# Fitting a minibinder to a B3 domain

A lone tryptophan sits in a helix of this binding site, amid a mix of greasy and positively charged side chains. It belongs to our target, a B3 domain-containing protein from Fagaceae.

Target sequence: MFKFTRVEVEHIFQNLDAEKVQKVKGGQDVRMKMVDFDTGTEHELLLRKVRHGDVYGFKLGWLTHFVVRRRLKVGEGIGLFVDQKSSKFYFSILSRAER

The 88-residue starting minibinder: MKKKEKIKGGGFLSMRVREHPENPEDYVEEIEDNAEEAYIFKREIARIKNPSPEARRQSRRIFRVLIEKILRLLVEFLRQVAASSSSQ

Predicted complex (target, then binder):
Amino acid sequence: MFKFTRVEVEHIFQNLDAEKVQKVKGGQDVRMKMVDFDTGTEHELLLRKVRHGDVYGFKLGWLTHFVVRRRLKVGEGIGLFVDQKSSKFYFSILSRAER
Amino acid sequence: MKKKEKIKGGGFLSMRVREHPENPEDYVEEIEDNAEEAYIFKREIARIKNPSPEARRQSRRIFRVLIEKILRLLVEFLRQVAASSSSQ
Repeated sequence: MFKFTRVEVEHIFQNLDAEKVQKVKGGQDVRMKMVDFDTGTEHELLLRKVRHGDVYGFKLGWLTHFVVRRRLKVGEGIGLFVDQKSSKFYFSILSRAER
Repeated sequence: MKKKEKIKGGGFLSMRVREHPENPEDYVEEIEDNAEEAYIFKREIARIKNPSPEARRQSRRIFRVLIEKILRLLVEFLRQVAASSSSQ
């Protein structure tokens, strides 16, 4: 799971369709599309409220479609763009871990 | 056109990849979520007739990483529970 900070999730919610925001705040899993800008591929994952608290994140699909597929490591820099019109996310790796 | 509007009408975040839960209750939820993802993935693979050798290798890699993640989270959860009990 990728958990957003309070500031990060507030920014995301400001740029998402209000119906989707209401669903996820109500505890419903919301299917989202995320385009990997580096590879030009589109993937699905779930935006979900964490069971304990007012915390949100990407659950199903984050590990398989991004972490494993792109070999992401803790501490690497990523960019996430939320497109207001389409309610899609755009992903890019901004910095890799040095060896 | 569509690409330009997406860039103008949206919000950008620059973040760090992070994986570790902050408290014991988060570990249980993370383990459950990763187990669900592994179950769904295994079921999806089982539906594929005559997968290519490349698909088999990728599936084994993905499943191995999922199981390793679950085990690592479980070990860390048990370590944190043991440390909390010792402090009492």

Every structure and outcome here came from computation, not from measurement. Each mutant was built on and compared with the best design so far, called the reference. Mutations are always in the binder, and the residues they contact belong to the target.

## 1. Leu13Ala, Arg18Lys, Pro21Lys, Glu25Leu

Binder Leu13 lay against the target's Glu8, His11 and Ile12, Arg18 formed a salt bridge with Glu8, and Glu25 touched His52. Pro21 had no steady partner.

In the prediction, these mutations appeared to compromise binding. No reliable pose emerged, though alanine plausibly left leucine's space unfilled.

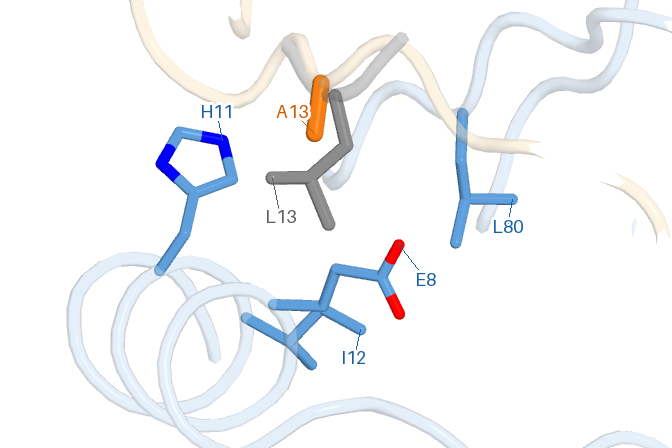
Leu13Ala near Glu8, His11 and Ile12, with the old side chain gray, the new one orange and target residues blue. These views use one predicted model apiece and draw its polar contacts as dashes; the discussion ignores those that don't recur across predictions.

## 2. Leu13Ile, Asp33Tyr, Glu37Val

Leu13 also shared a backbone hydrogen bond with target Leu80. In the binder's second helix, Asp33 paired with Arg48 and Lys59, while Glu37 hydrogen-bonded to Gly61 and Thr64.

This trio was expected to make binding far weaker. The complex was too uncertain to interpret, but neither tyrosine nor valine could reproduce a carboxylate's interactions.

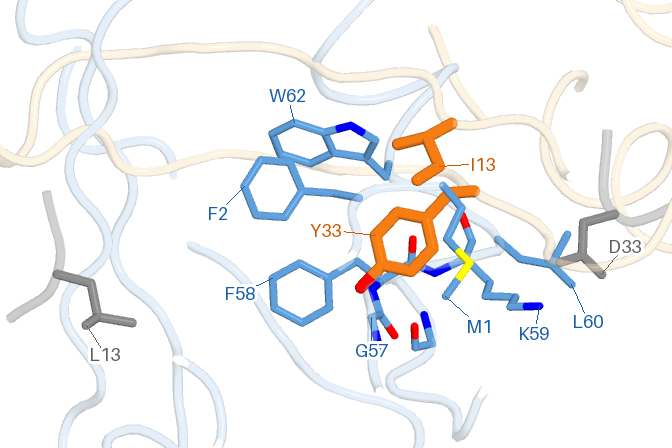
Leu13Ile and Asp33Tyr overlaid on the reference pose, with target Lys59, Leu60 and Trp62.

## 3. Asp26Arg, Arg61Leu, Leu66Met

Asp26 formed a salt bridge with target Lys3. From the third helix, Arg61 touched Val68 and Arg71, and Leu66 met Leu63 and Thr64.

According to the model, these changes likely diminished binding. The binder could not be placed confidently; repulsion between its new arginine and target Lys3 is one possible cause.

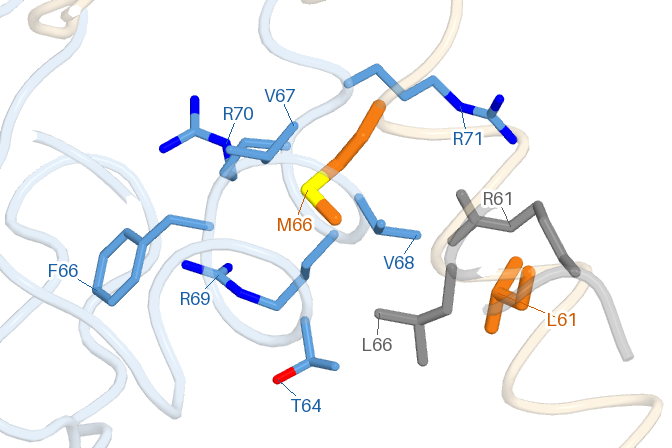
Leu66Met and Arg61Leu overlaid on the reference pose, near target Thr64, Val68 and Arg71.

## 4. Phe12Trp, Lys69His, Ala83Lys

The loop residue Phe12 rested on target Gly79, Leu80 and Phe81. Lys69 touched Leu63, and Ala83 had no lasting contact.

The mutations appeared to boost predicted binding, and this mutant became the reference. Trp12 kept that packing and reached Tyr90, Phe91 and Ser92, while His69 and Lys83 found nothing new. The larger ring probably helped by covering more aromatic surface, although it was not tested alone.

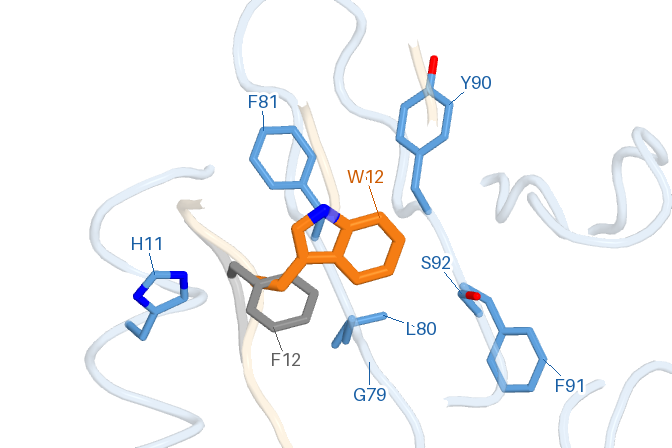
Phe12Trp with target Phe81, Tyr90, Phe91 and Ser92.

## 5. Met15Phe, Asp26Ala

Met15, on the binder's strand, nestled among target Phe2, Phe4, Ile78 and Leu80. Asp26 still paired with Lys3.

Adding both was predicted to weaken binding greatly, and left no trustworthy pose. A rigid ring may have fitted poorly where methionine could bend, and alanine cannot form a salt bridge.

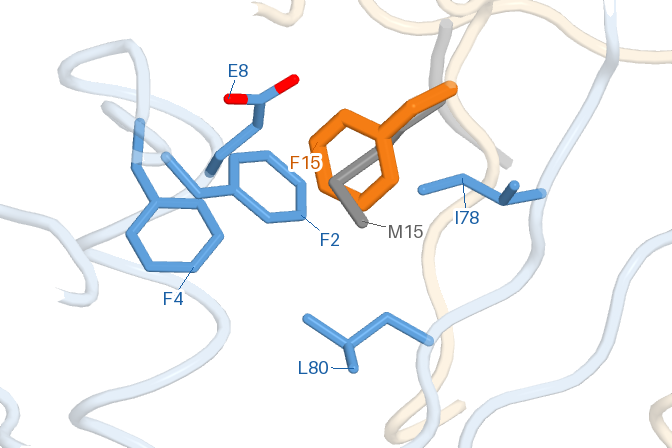
Met15Phe among target Phe2, Phe4, Ile78 and Leu80.

## 6. Leu13Pro, Val17Ser, His20Met, Asp26Val

Leu13 and Val17 made backbone hydrogen bonds to the target, the former with Leu80 and the latter with Gly75 and Glu76. Asp26 held Lys3, while His20 had no regular partner.

The model suggested sharply diminished binding, with no dependable structure. Proline lacks a backbone amide hydrogen and may have disrupted strand pairing, on top of the removal of Asp26's charge.

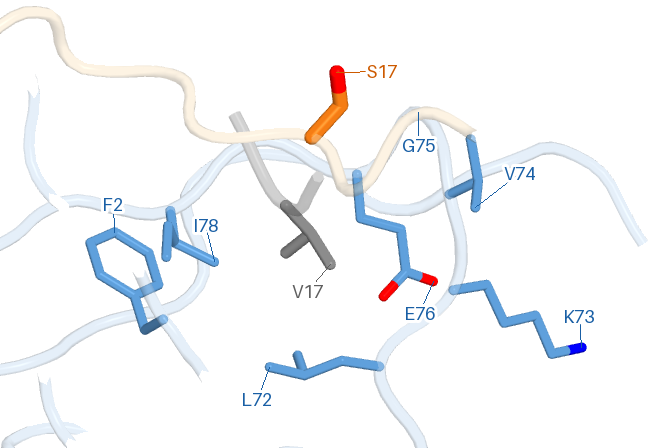
Val17Ser beside target Leu72, Gly75 and Glu76.

## 7. Asp33Tyr, Glu36Ile, Glu37Ala

Asp33 bridged to target Arg48 and Lys59, and Glu36 leaned on Leu60. Glu37 hydrogen-bonded to the backbone of Gly61, Leu63 and Thr64.

Computed binding appeared severely compromised, and the binder's position was unresolved. As in mutant 2, Asp33 and Glu37 went together, suggesting that at least one mattered greatly.

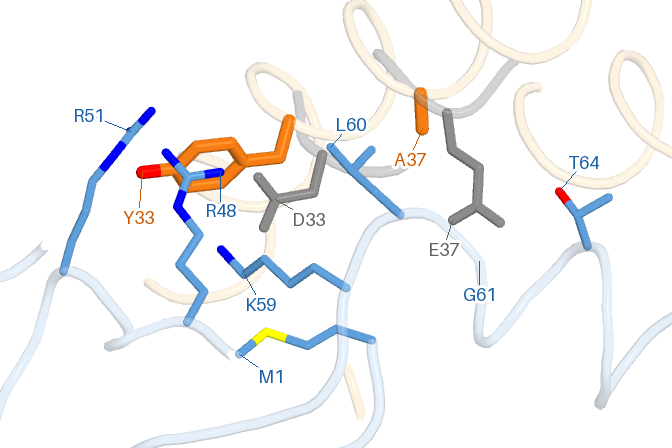
Glu37Ala and Asp33Tyr overlaid on the reference pose, near target Arg48, Lys59 and Thr64.

## 8. Lys4Ala, Val17Leu, Glu30Phe, Leu66Met

Lys4 contacted target Phe37 and Asp38, and Val17 lay along Leu72 to Val74. Glu30 hydrogen-bonded to Met1, and Leu66 touched Leu63.

Binding was expected to be about the same, so the reference stayed. Leu17 reached Phe2 and Trp62, Phe30 covered Met1 and Lys3, and Met66 retained Leu63. Lost salt bridges, including Lys4's to Asp38, may have offset the extra packing.

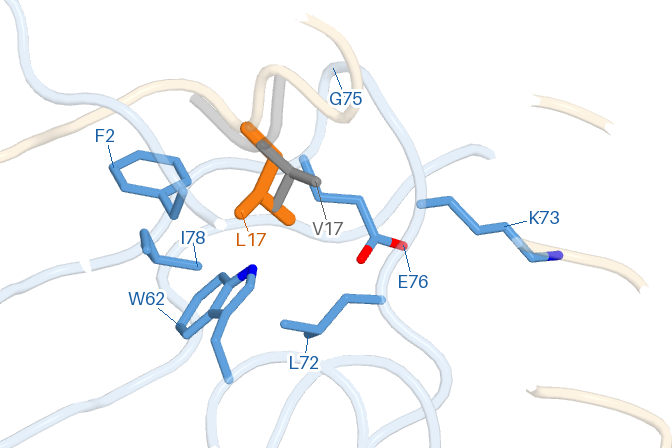
Val17Leu with target Phe2, Trp62 and Leu72.

## 9. Ile7Phe, His20Pro

Both positions lay in loops, where Ile7 touched target Phe37 and Phe81 and His20 held nothing steadily.

By the model's account, the pair likely reduced binding. Phe7 lost both partners, and binder Val17 slipped off target Ile78. The ring may have been the wrong shape, or proline may have distorted its loop.

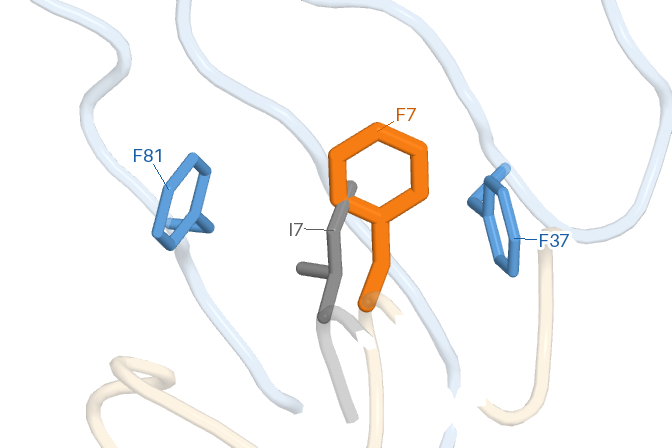
Ile7Phe with target Phe37 and Phe81.

## 10. Lys3Arg, Val17Asn, Glu36Leu, Ile62Met

Binder Lys3 touched target Phe37, Val17 lined the stretch around Lys73, Glu36 met Leu60, and Ile62 met Val68.

These mutations appeared to strengthen modelled binding and were carried forward. Asn17 kept the strand pairing and added a hydrogen bond to Lys73's backbone, which valine's side chain cannot make. Met62 extended to Arg69, Leu36 offered Leu60 a greasier neighbor, and Arg3 only grazed Phe37. Several of these may have contributed.

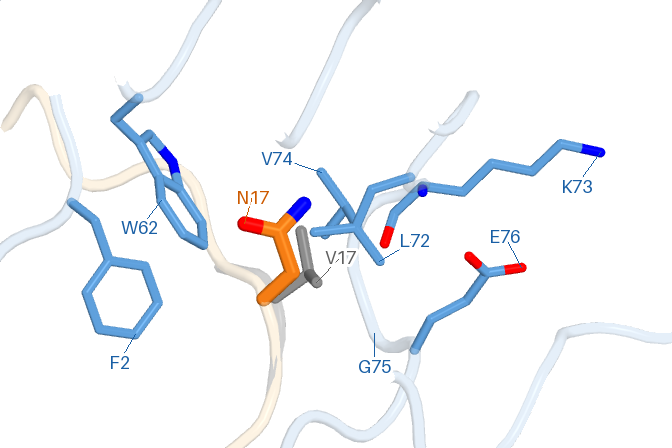
Val17Asn beside target Leu72, Lys73, Gly75 and Glu76.

## 11. Arg16Pro, Glu30Phe

Both original residues hydrogen-bonded to target backbone, Arg16 at Gly75 and Glu30 at Met1.

The pair was predicted to make binding tighter, and joined the reference. Pro16 rested against Gly75, and Phe30 against Met1 and Lys3. Proline may have steadied the strand's shape. Phe30 had made the same contacts in mutant 8 without a net gain, so its share was unclear.

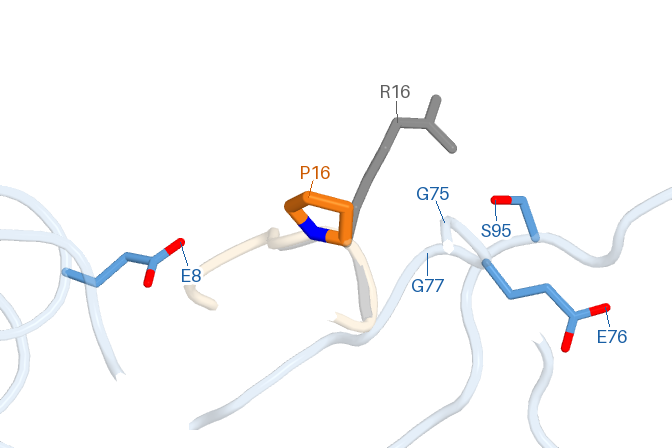
Arg16Pro near target Gly75, Glu76 and Gly77.

## 12. Phe63Tyr, Leu66Met, Ser85Arg

Of these third-helix residues, only Leu66 consistently touched the target, at Leu63 and Val68.

The model indicated that the trio likely enhanced binding, and all three were kept. Met66 traded Val68 for Thr64, while the others remained unengaged. These contacts do not explain the gain, and Leu66Met had already appeared in two discarded mutants.

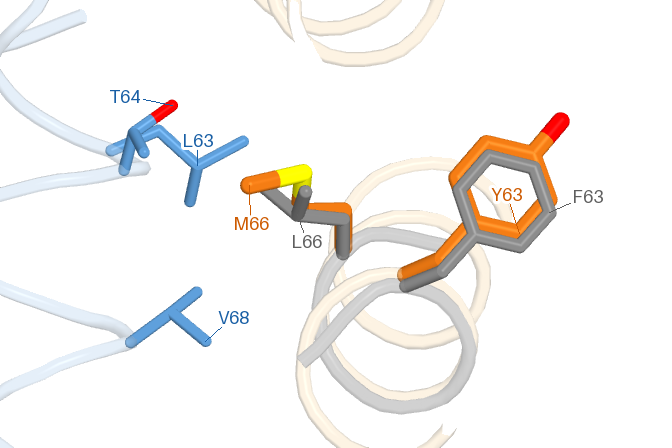
Leu66Met and Phe63Tyr with target Leu63, Thr64 and Val68.

## 13. Met15Ile, Asn17Val, Glu37Asp

Met15 occupied the hydrophobic patch around target Phe4, Asn17 bonded to Lys73 and Gly75, and Glu37 fitted against Leu63 and Thr64.

Predicted binding appeared to suffer badly. Ile15 kept methionine's partners, but Val17 lost both of those bonds. The shorter Asp37 retained its hydrogen bonds while losing packing against Leu63 and Thor64, making positions 17 and 37 the likelier culprits.

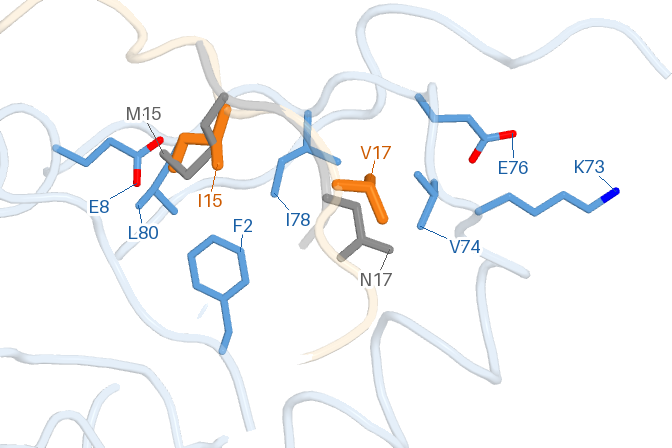
Met15Ile and Asn17Val with target Phe2, Lys73 and Ile78.

## 14. Ser14Val, Val28Arg

Ser14, on the strand, brushed target Ile78 and Leu94, while Val28, in the second helix, skimmed Arg51.

These substitutions were expected to make binding weaker. Val14 settled against Leu94, but Arg28 found no partner, and binder Glu29 and Glu32 lost interactions with target Arg51. The added positive charge may have pushed that arginine away.

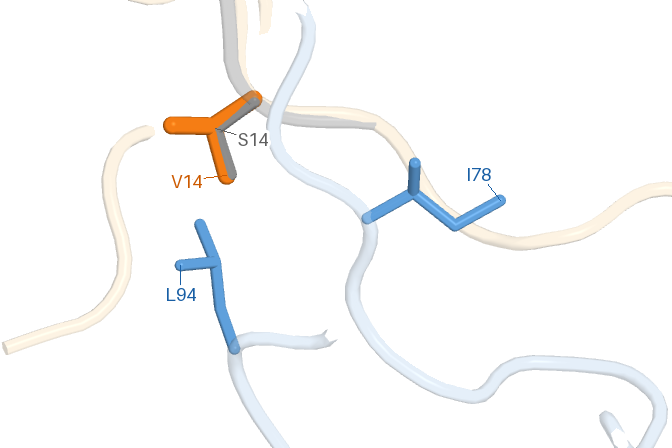
Ser14Val beside target Ile78 and Leu94.

## 15. Glu22Asp, Ala55Gln, Val65Glu

Val65 sat against target Val68, while Glu22 and Ala55 lacked stable contacts.

From what the model said, binding likely changed little, and the reference stood. Glu65 kept Val68 and gained a salt bridge to Arg71, and Asp22 grazed Lys3. Reduced packing by binder Ile7 and Trp12 may have cancelled any benefit.

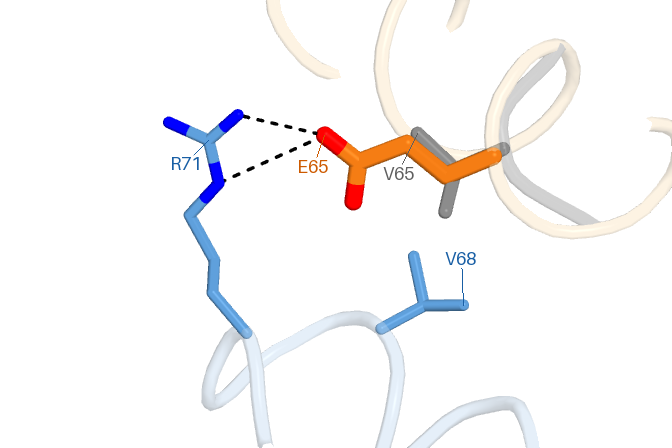
Val65Glu with target Val68 and Arg71.

## 16. Ile7Phe, His20Pro, Glu22Asp

Ile7 now touched target Phe37, Phe81 and Tyr90. Neither His20 nor Glu22 had a steady partner.

The combination appeared to damage computed binding heavily. Phe7 held only Phe37, and binder Glu19 lost target Val74, which Pro20 merely brushed. As in mutant 9, either loop could have been responsible.

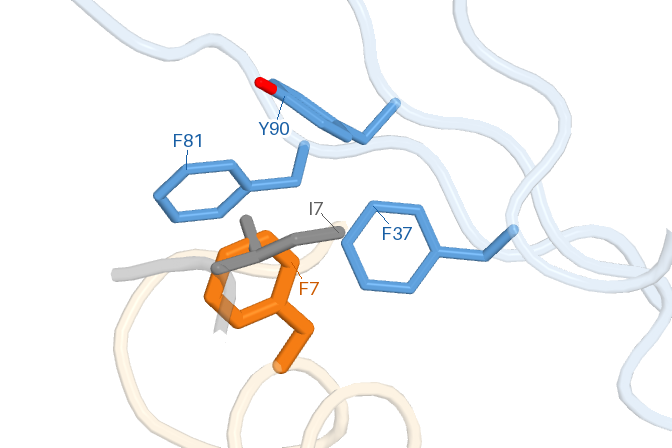
Ile7Phe near target Phe37, Phe81 and Tyr90, with the reference overlaid on the new pose.

## 17. His20Pro, Glu22Asp, Glu54Ala

None of these residues, two in a loop and one in the third helix, consistently contacted the target.

Changing them was predicted to loosen binding. The replacements also stayed clear, but binder Pro16 and Arg18 lost packing against target Gly75 and Phe2, respectively. Pro20 may have shifted the neighboring backbone.

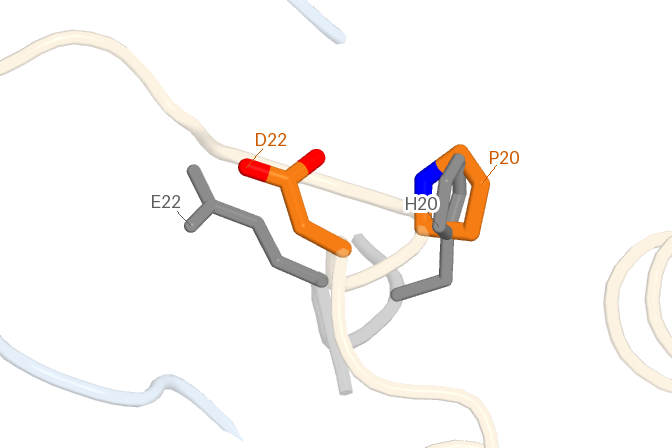
Glu22Asp and His20Pro, with no target residue close enough to draw.

## 18. Ile7Leu, Lys8Met, Met15Ile, Glu19Gln

Ile7 and Met15 occupied their hydrophobic patches, Lys8 sat near the like-charged target Lys85, and Glu19 touched Val74.

The model suggested essentially no effect on binding, so none was kept. Met8 removed the charge conflict and Gln19 bonded to Leu72's backbone, but Leu7 retained only Phe37 and Ile15 stopped packing against Ile78. Gains and losses plausibly balanced.

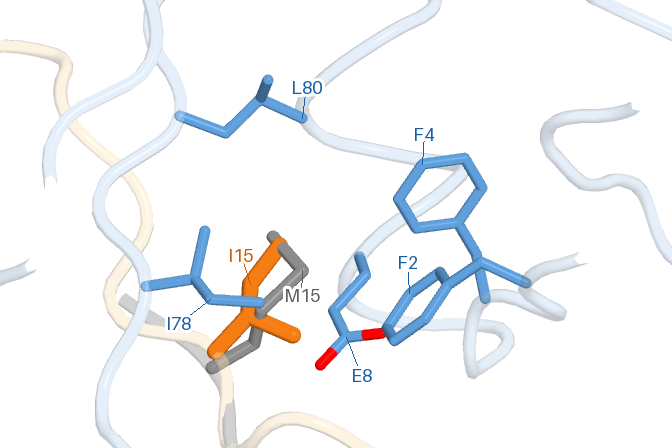
Met15Ile among target Phe2, Phe4, Ile78 and Leu80.

## 19. Ile7Phe, Glu22Asp, Tyr27Trp

Only Ile7 steadily engaged the target, through Phe37, Phe81 and Tyr90.

Modelled binding appeared to fall steeply. Phe7 scarcely reached Phe37, Asp22 brushed Lys3, and Trp27 found no partner. Ile7Phe had now accompanied a decline without His20Pro, strengthening the suspicion that the ring fitted poorly.

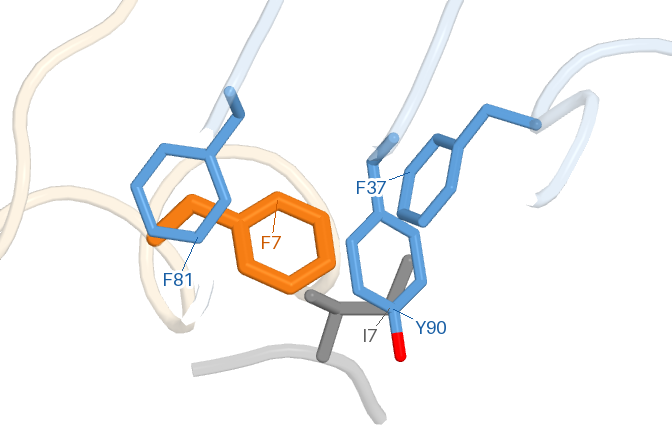
Ile7Phe with target Phe37, Phe81 and Tyr90, the reference superimposed on this mutant's pose.

## What the target wants

Mutant 12 was the best overall, with far better predicted binding than the start. It carried Lys3Arg, Phe12Trp, Arg16Pro, Val17Asn, Glu30Phe, Glu36Leu, Ile62Met, Phe63Tyr, Leu66Met, Lys69His, Ala83Lys and Ser85Arg.

Final sequence: MKRKEKIKGGGWLSMPNREHPENPEDYVEFIEDNALEAYIFKREIARIKNPSPEARRQSRRMYRVMIEHILRLLVEFLRQVAKSRSSQ

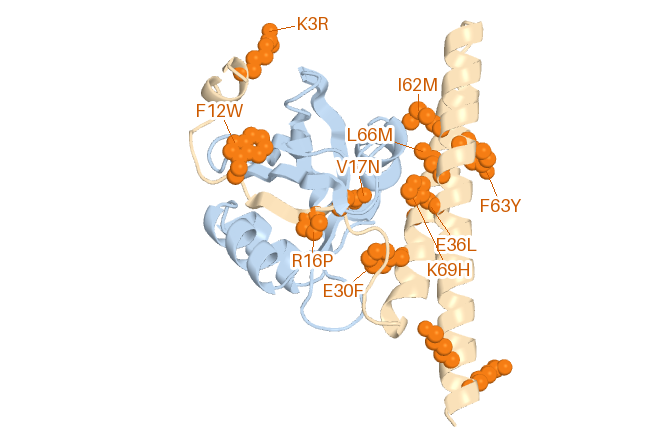
The final complex, with the target pale blue, the binder pale orange and side chains that differ from the start as orange spheres.

Because mutations came in groups, single-position lessons remain inferences. The predictions favor a binder strand paired with the target's backbone from Gly75 to Leu80, with leucine at binder position 13, a nonaromatic hydrophobic residue at 15 and a hydrogen-bonding asparagine at 17. Nearby, Ile7 and Trp12 suit the target's aromatic patch of Phe37, Phe81 and Tyr90.

On the binder's helices, the predictions favor acids at 26 and 33 facing target lysines, and glutamate at 37 to reach the backbone around target Thr64. Hydrophobic side chains at 36, 62 and 66 suit target Leu60, Val68 and Leu63. The binder changes to avoid are removal of those acids, phenylalanine at 7 or 15, proline at 13 or 20, and arginine at 28.